# Nanobody mutations against a Nitratireductor TetR family protein

The target is a putative transcriptional regulator of the TetR family from Nitratireductor.

Target sequence: MRTRDETLHKRRKSEILSAAAKCFAAKGVHQTSMQEICNTAAISAGALYRYFESKEAIIVALADEERAENAELIAHLATADDIVDGMCEAVPEIIAVLGNEQYGRLAIEIGAEATRNPAIAEVFGRNESELRGALVEAWSGDRNVAPSIRRSISKPQCS

Starting nanobody, numbered sequentially along the chain: QVQLVETGGGSVQAGDSLTLSCAASERILGVRIIGWYRQVPGKEREPVAALDVRTDITNYADSVEGRFTISRDNAKNTMYLRMSSLKPEDTAVYYCAAFQGVLGIEIYDYWGQGTQVTVSS

Modelled complex:
């Protein structure tokens, strides 16, 4: 019982986040109501409010998801023998994300809300700063590699 | 291109166990859900098991719950379906899948070509 209840709880949070992301991409954060999110997630308002008290709380949870996704990229690069090879392995998937129309619409709508809400701007700005800093450190790091590989790092290329 | 390749299928007797493996040709960043599906000829493909790789939440079809276990080995870019107490109605082509998603947005789904499992009575 307890294990099934915990699984249902985590599944519900993920379903709510997905539904909210769809709504925000379609009509923007400001124009989306909590009731519309409930309808899209197929849950009651009471159930939604047990997980998230507001749209802002939902957006903060989306920022937490982004932070975790960024950490996956950073870990991938940290475990690569060669930073260029690590980036080349990641590039096709990064391009798929950046080219996705729904993701692009979501990013635009969150960005628009951030101009009105400093708390939202702060959590997403922190994610961007952390990712940028980690990428700069990974790229600038002095790795013990063969001389030919060091020349490749100065002009990164993907096969 | 990332490719998923299933192995471990075959013919077994009712009550036997079998483990399916699905290897990815390279790591897929941003995969959130991995899963196994099956298809009986003349029927639609149906979900069997799924795993959310960040939360470790698993989901199973009612017909396999308690008998099947989905798992993964990140170091090998491989997911598994351990099938125990197999029944003739488990006979199907089994497909592995990996679902890339970002911020709740589905990006790509990757599918294997399938492996046959046949369970004799």
């Amino acid at each position: 019982m307890r294990t099934r209840d915990e699984t249902l709880h985590k599944r519900r949070k993920s379903e709510i986040l997905s539904a909210a992301a769809k709504c925000f991409a379609a009509k923007g954060v400001h124009q989306t109501s909590m009731q519309e999110i409930c309808n899209t997630a197929a849950i009651s308002a009471g159930a939604l409010y047990r997980y998230f008290e507001s749209k802002e709380a939902i957006i903060v949870a989306l920022a937490d998801e982004e932070r975790a996704e960024n950490a996956e990229l950073i870990a991938h690069l940290a475990t690569a023998d060669d930073i260029v090879d690590g980036m080349c392995e990641a590039v096709p998937e990064i391009i798929a994300v950046l080219g996705n129309e729904q993701y692009g619409r979501l990013a635009i709508e969150i960005g628009a809300e951030a101009t009105r809400n400093p708390a939202i701007a702060e959590v997403f700005g922190r994610n961007e700063s952390e990712l940028r800093g980690a990428l700069v450190e990974a790229w600038s790091g002095d790795r013990n590699v063969a001389p030919s590989i060091r020349r490749s790092i100065s002009k990164p290329q993907c096969s | 291109q990332v490719q998923l390749v299933e192995t471990g299928g075959g013919s077994v007797q009712a009550g036997d166990s079998l483990t399916l493996s699905c290897a990815a040709s390279e790591r897929i960043l941003g995969v959130r859900i991995i899963g196994w599906y099956r298809q009986v000829p003349g029927k639609e493909r149906e979900p069997v098991a799924a795993l959310d790789v960040r939360t470790d939440i698993t989901n199973y079809a009612d017909s396999v719950e308690g008998r099947f276990t989905i798992s993964r080995d990140n170091a090998k870019n491989t997911m598994y379906l351990r099938m125990s107490s197999l029944k003739p109605e488990d006979t199907a082509v089994y497909y592995c899948a990996a679902f890339q998603g970002v911020l709740g947005i589905e990006i790509y789904d990757y599918w294997g070509q399938g492996t046959q499992v046949t369970v004799s009575s």

All structures and outcomes here come from computation, not from experiment.

## D52E, T55L and Q100L

Combining D52E and T55L in CDR2 with Q100L in CDR3 is predicted to strongly disfavor binding. The original residues only graze the target: D52 at target S14, T55 at target K10, and Q100 at target E93 and A96. The candidate cannot be placed reliably, and such light contacts do not explain the loss. The starting design remains the incumbent.

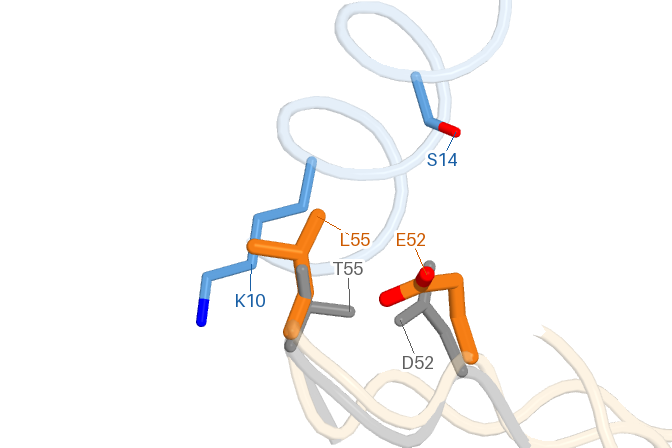
T55L and D52E overlaid on the incumbent's pose near target K10 and S14, with old side chains gray, new ones orange and target residues blue. Throughout, dashed lines are the polar contacts of just the one model drawn; the text follows the consensus of the predictions, so the two can differ.

## R54E, L103Y and E106T

Our model estimates that R54E, L103Y and E106T greatly diminish binding. In CDR2, R54 forms a salt bridge with target E65. In CDR3, L103 lies against target E65, E66, Y103 and L106, while the E106 backbone hydrogen-bonds to target N100. No dependable complex emerges. Repulsion between the new glutamate and target E65 is plausible, though the mutations are not separated.

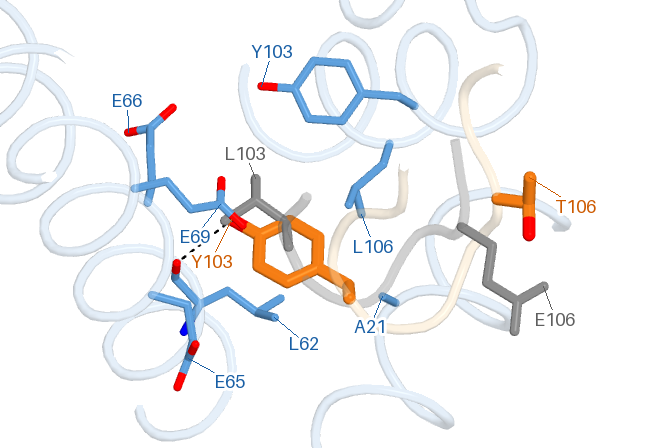
L103Y and E106T with target A21, L62, E65, E66, E69, Y103 and L106.

## D52E, V102P and I107G

Predicted binding after D52E, V102P and I107G is sharply reduced. Binder D52 only skims target S14, but in CDR3, V102 rests on target V97 and Y103, and I107 covers target A96, V97 and N100. The candidate's placement is uncertain. Glycine removes a hydrophobic side chain and proline restricts the backbone, but no single mutation can be blamed.

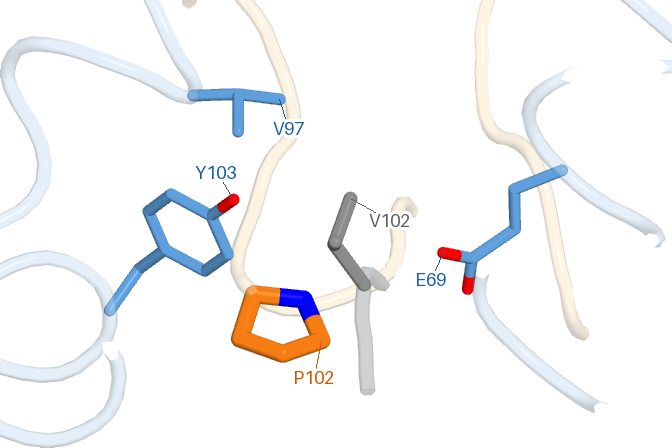
V102P overlaid on the incumbent's pose beside target E69, V97 and Y103.

## R27Y, D52N and N59D

With R27Y, D52N and N59D, the candidate is expected to bind about as strongly as the incumbent. In CDR1, R27 brushes target H76 and E93, whereas tyrosine settles against target H76, E89 and A90. In CDR2, D59 turns a hydrogen bond with target R11 into a salt bridge, and N52 stays marginal.

Binder Q100 and Y110 gain hydrogen bonds to target E93, but binder L29 trades target H76 and A90 for I94, and binder I107 leaves target A96. Gains and losses may cancel, and the mutations are not kept.

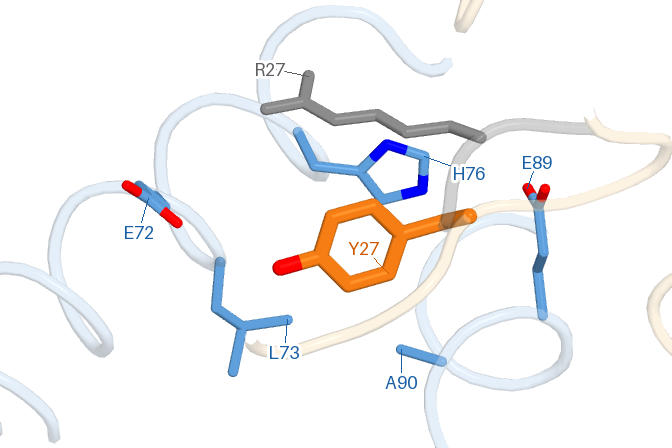
R27Y with target E72, L73, H76, E89 and A90.

## I107V

The computed result for I107V is weaker binding. This CDR3 isoleucine sits against target A96, V97 and N100, and the valine version has no reliable bound arrangement. Valine keeps the branching but is one carbon smaller, which suggests that the patch needs the full reach of isoleucine.

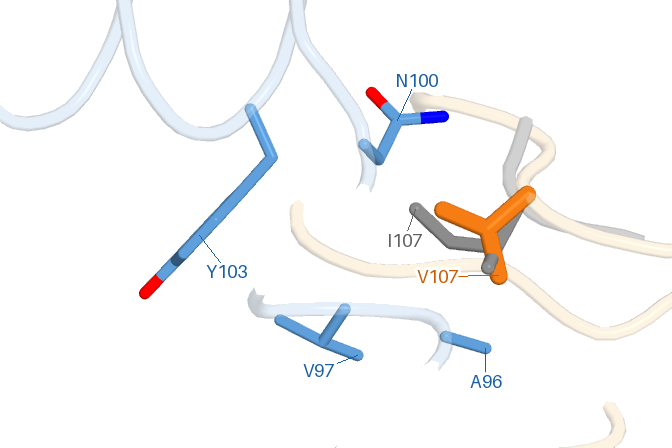
I107V with target A96, V97, N100 and Y103.

## I105A

I105A yields a binder predicted to grip the target far less firmly than the incumbent. In CDR3, I105 nestles among target A21, Q102, Y103 and L106. With alanine, the model finds no convincing placement, probably because a methyl group leaves much of this largely hydrophobic site empty.

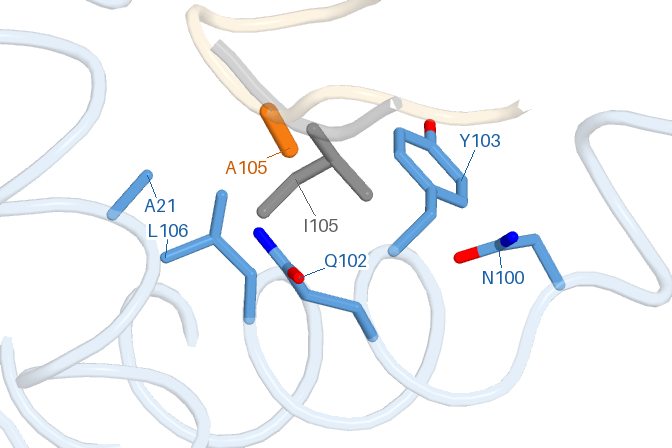
I105A with target A21, N100, Q102, Y103 and L106.

## L29F, D52M and Y108L

Together, L29F, D52M and Y108L are predicted to disfavor binding. In CDR1, L29 leans on target H76 and A90, with a backbone hydrogen bond to target E93. Binder D52 is peripheral, and binder Y108 has no lasting target contact. The candidate's pose is unresolved. Phenylalanine may fit the leucine site poorly, but the other mutations could also contribute.

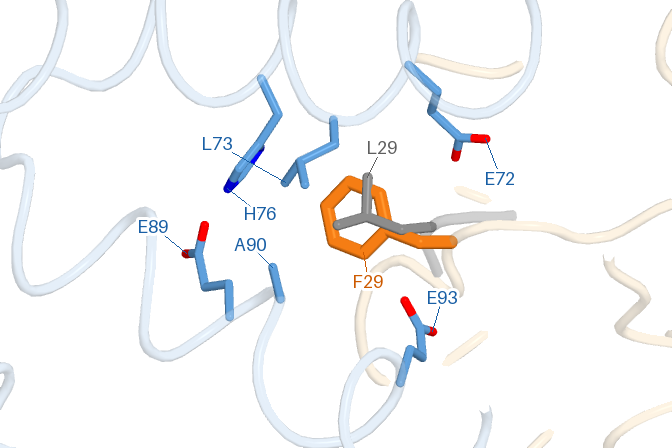
L29F with target E72, L73, H76, E89, A90 and E93.

## L29N

Our model estimates that L29N diminishes binding. Asparagine is close to leucine in size, but puts a polar amide where the binder meets target H76 and A90. No trustworthy pose results, so a preference for nonpolar packing here remains an inference.

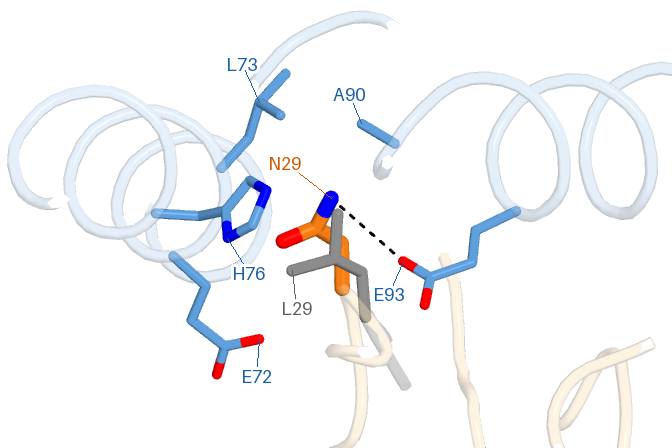
L29N with target E72, L73, H76, A90 and E93.

## G30F

Predicted binding after G30F is greatly improved. The CDR1 glycine hardly reaches target E72, whereas phenylalanine spreads across target E69, E93 and V97 and makes a backbone hydrogen bond to target E72. Binder L29 also gains packing against target E72, and binder Q100 hydrogen-bonds to target E93.

The ring likely covers unused surface, since even glutamates offer nonpolar methylene groups. This candidate becomes the incumbent.

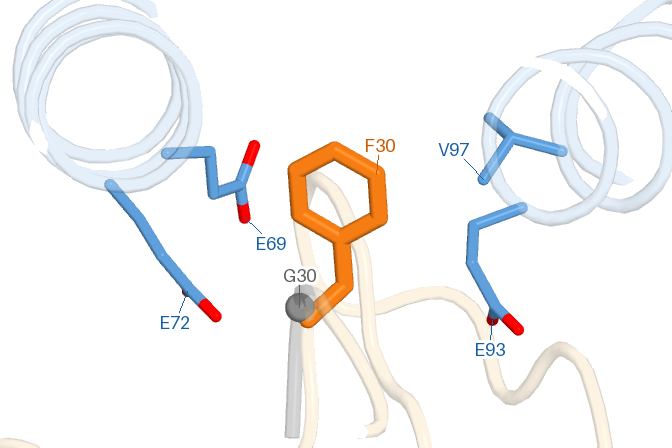
G30F with target E69, E72, E93 and V97.

## V102I, I105Y and Y110H

With V102I, I105Y and Y110H, all in CDR3, the candidate is expected to bind much more weakly than the incumbent. Binder I102 keeps the valine's partners. Binder Y105 reaches target K22 and hydrogen-bonds to target Q102, but gives up target Y103 and L106. Binder H110 loses a faint contact with target E93.

Despite some new hydrogen bonds elsewhere, binder F30 comes away from target E93 and V97, and binder L103 from target L62. The lost packing may outweigh the polar gains.

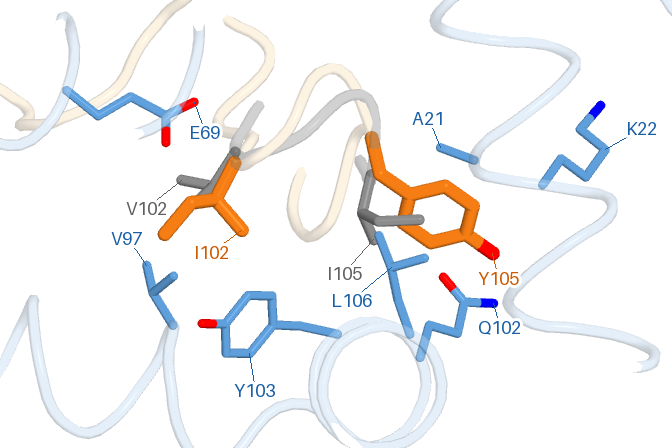
I105Y and V102I with target A21, K22, E69, V97, Q102, Y103 and L106.

## T55L, D56E and V102P

The computed result for T55L, D56E and V102P is essentially unaltered binding. In CDR2, L55 rests on target S14 where threonine only grazed target K10, and position 56 stays off the interface. In CDR3, P102 retains target V97 and Y103 but not E69. Binder L29 and L103 also lose some packing.

Proline is thus tolerated at position 102 in this setting, but the incumbent keeps G30F alone.

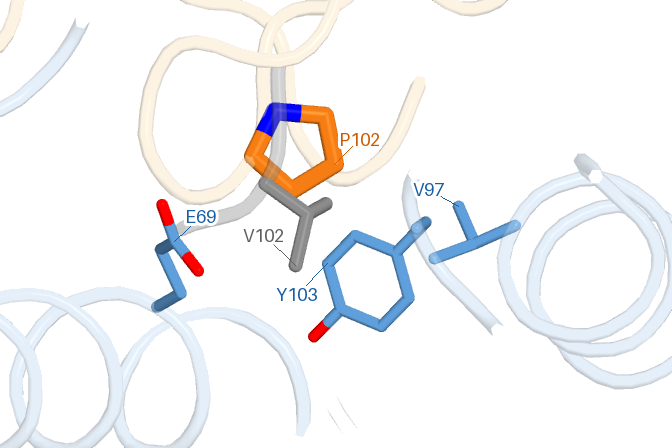
V102P with target E69, V97 and Y103.

## R27S

R27S yields a binder modelled to grip the target far less firmly than the incumbent. The CDR1 arginine hydrogen-bonds to target H76, while serine makes no stable contact. The binder shifts, separating its L29 from target E72 and its F30 from target E93. Since tyrosine is tolerated in an earlier combination, position 27 may need reach more than positive charge.

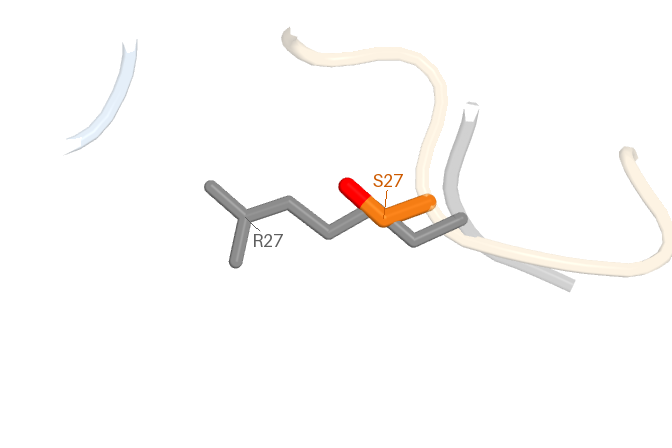
R27S, with the incumbent overlaid on the candidate's pose and no target residue near enough to draw.

## L103Y

On its own, L103Y in CDR3 is predicted to disfavor binding. Leucine fits against target L62, E66, Y103 and L106, and its backbone hydrogen-bonds to target E69. Tyrosine keeps those packing partners, adds target E65 and hydrogen-bonds to target E66, but the backbone bond is absent. The larger ring may displace the loop, so added contacts need not mean a better fit.

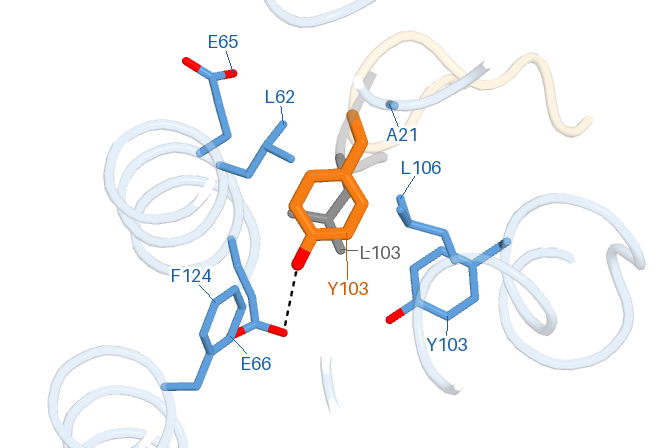
L103Y with target A21, L62, E65, E66, Y103, L106 and F124.

## R32T, D52E and G101P

Our model estimates that R32T, D52E and G101P severely diminish binding. In CDR1, R32 provides a hydrogen bond to target S14 and a salt bridge with target E65. Binder D52 and G101 merely skim target S14 and E69, respectively. The candidate cannot be positioned with confidence. Losing the salt bridge is one possible cause, and proline distorting CDR3 is another.

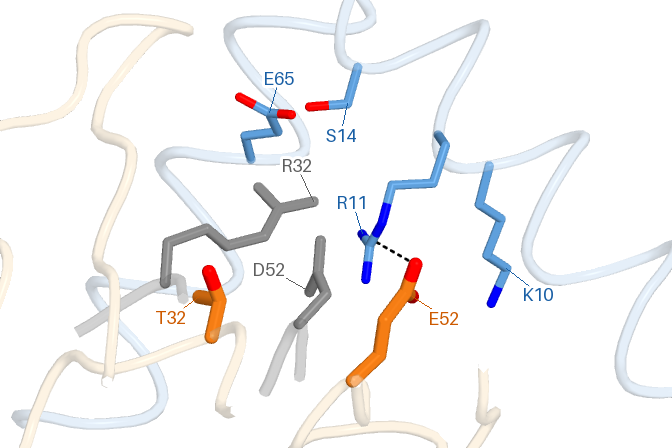
D52E and R32T with target K10, R11, S14 and E65.

## G104K

Predicted binding after G104K is heavily reduced. This CDR3 glycine lies between the hydrophobic binder residues L103 and I105, and its backbone hydrogen-bonds to target S18. The lysine candidate has no well-defined pose. Glycine probably allows a close approach or a tight turn that a long, charged side chain prevents.

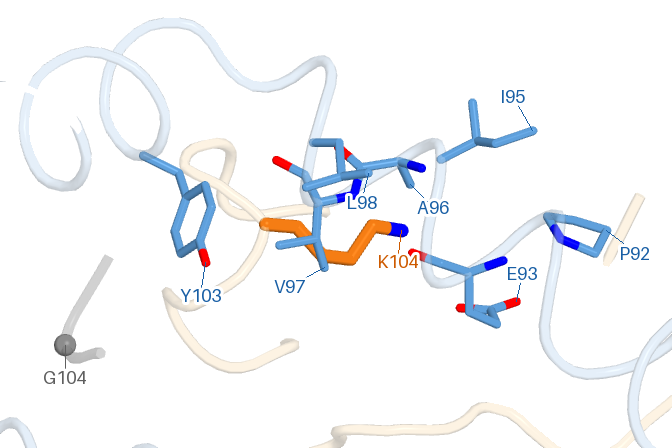
G104K overlaid on the incumbent's pose, with target P92, E93, A96, V97 and Y103 among the residues drawn.

## I105L

With I105L, the candidate is expected to bind about as strongly as the incumbent. Leucine preserves the CDR3 contacts with target A21, Q102, Y103 and L106 and extends to target K22. The site appears to accept either aliphatic isomer, with no clear benefit from the added contact. The incumbent is unchanged.

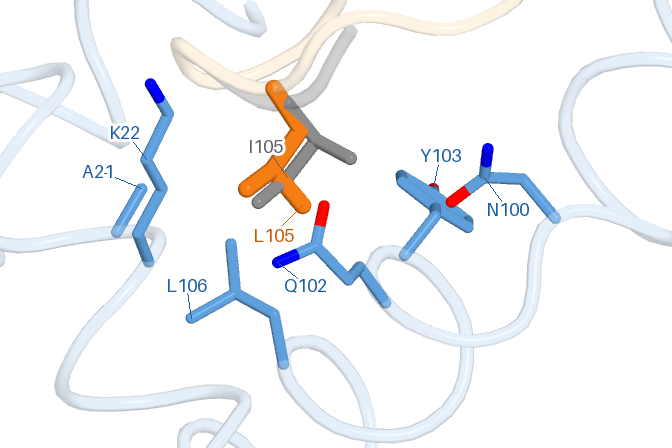
I105L with target A21, K22, N100, Q102, Y103 and L106.

## I28Y, F30H and R32K

The computed result for I28Y, F30H and R32K, all in CDR1, is much weaker binding. Binder I28 lightly touches target E72 and E93, binder F30 covers target E69, E93 and V97, and binder R32 engages target S14 and E65. The new contacts cannot be established. Histidine is more polar than phenylalanine, and lysine lacks arginine's broad hydrogen-bonding group. Either change could matter, as could the bulk of tyrosine.

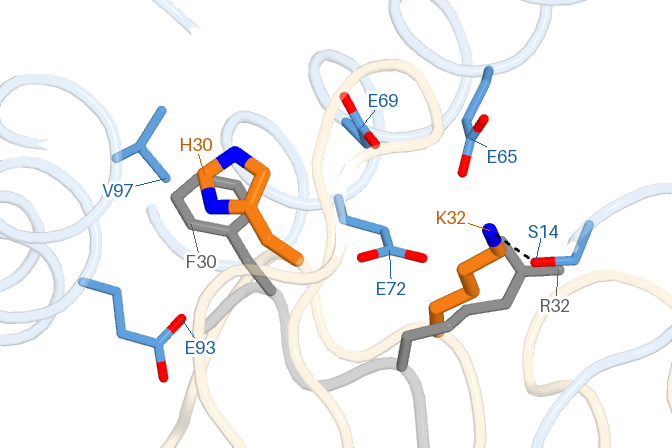
F30H and R32K with target S14, E65, E69, E72, E93 and V97.

## T55L, Q100L and I105L

T55L, Q100L and I105L yield a binder predicted to grip the target more firmly than the incumbent. In CDR2, L55 turns a glancing contact with target K10 into packing. In CDR3, L100 lies against target E93 instead of hydrogen-bonding to it, and L105 again adds target K22. Binder I28 and L29 gain target E93 and L73, respectively, while binder I57 loses target R11. The backbone hydrogen bond to target N100 passes from binder E106 to I107.

The leucines plausibly bury the aliphatic stems of charged target residues. I105L is neutral alone, so the gain seems to need at least one of its companions. All three are carried forward.

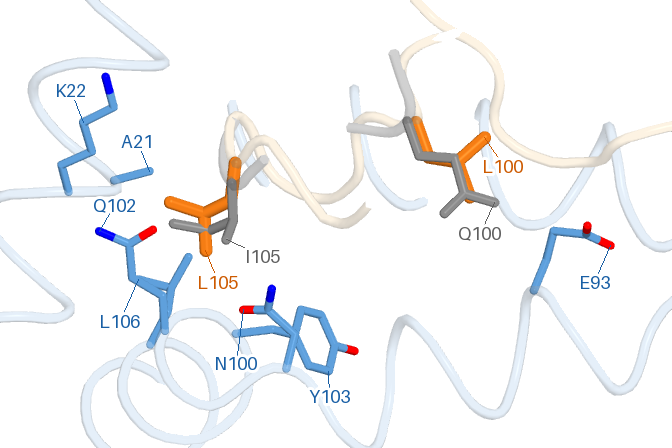
I105L and Q100L with target A21, K22, E93, N100, Q102, Y103 and L106.

## The design with G30F, T55L, Q100L and I105L

The best design overall carries these four mutations and is predicted to bind far better than the starting nanobody, with a confidently modelled interface.

Final sequence: QVQLVETGGGSVQAGDSLTLSCAASERILFVRIIGWYRQVPGKEREPVAALDVRLDITNYADSVEGRFTISRDNAKNTMYLRMSSLKPEDTAVYYCAAFLGVLGLEIYDYWGQGTQVTVSS

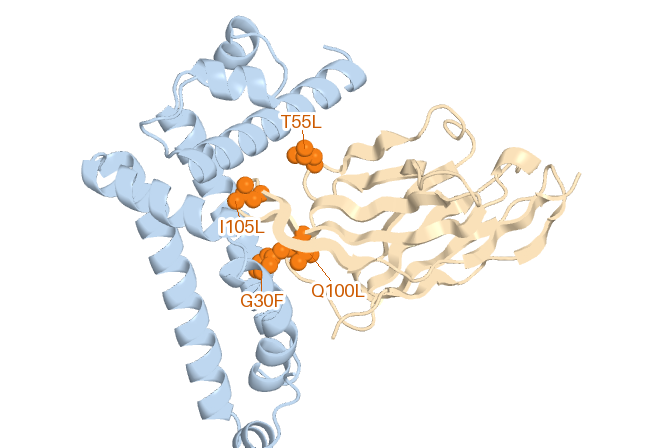
The whole final complex, with the target pale blue, the binder pale orange and the side chains of G30F, T55L, Q100L and I105L as orange spheres.

## What this target wants from a binder

The predictions favor well-fitted hydrophobic side chains along the target's helices. In CDR3, that means leucine at 103, leucine or isoleucine at 105, and isoleucine at 107, gathered around target A96, V97, Y103 and L106. Binder position 102 takes valine and can tolerate proline, while 104 is best left as glycine.

In CDR1, phenylalanine at 30 gives the only gain traced to a single mutation. It is supported by leucine at 29 and a side chain at 27 long enough to reach target H76. Binder R32 and R54 complement the acidic patch around target E65 and E69. Leucines at binder positions 55 and 100 are favored in combination with I105L.

The predictions argue against shrinking binder positions 27, 105 or 107, and against asparagine at 29, tyrosine at 103 or lysine at 104. Replacing binder R32 or R54, or introducing D52E or I105Y, also calls for caution: these occur only in combinations predicted to bind more weakly, although none is tested alone.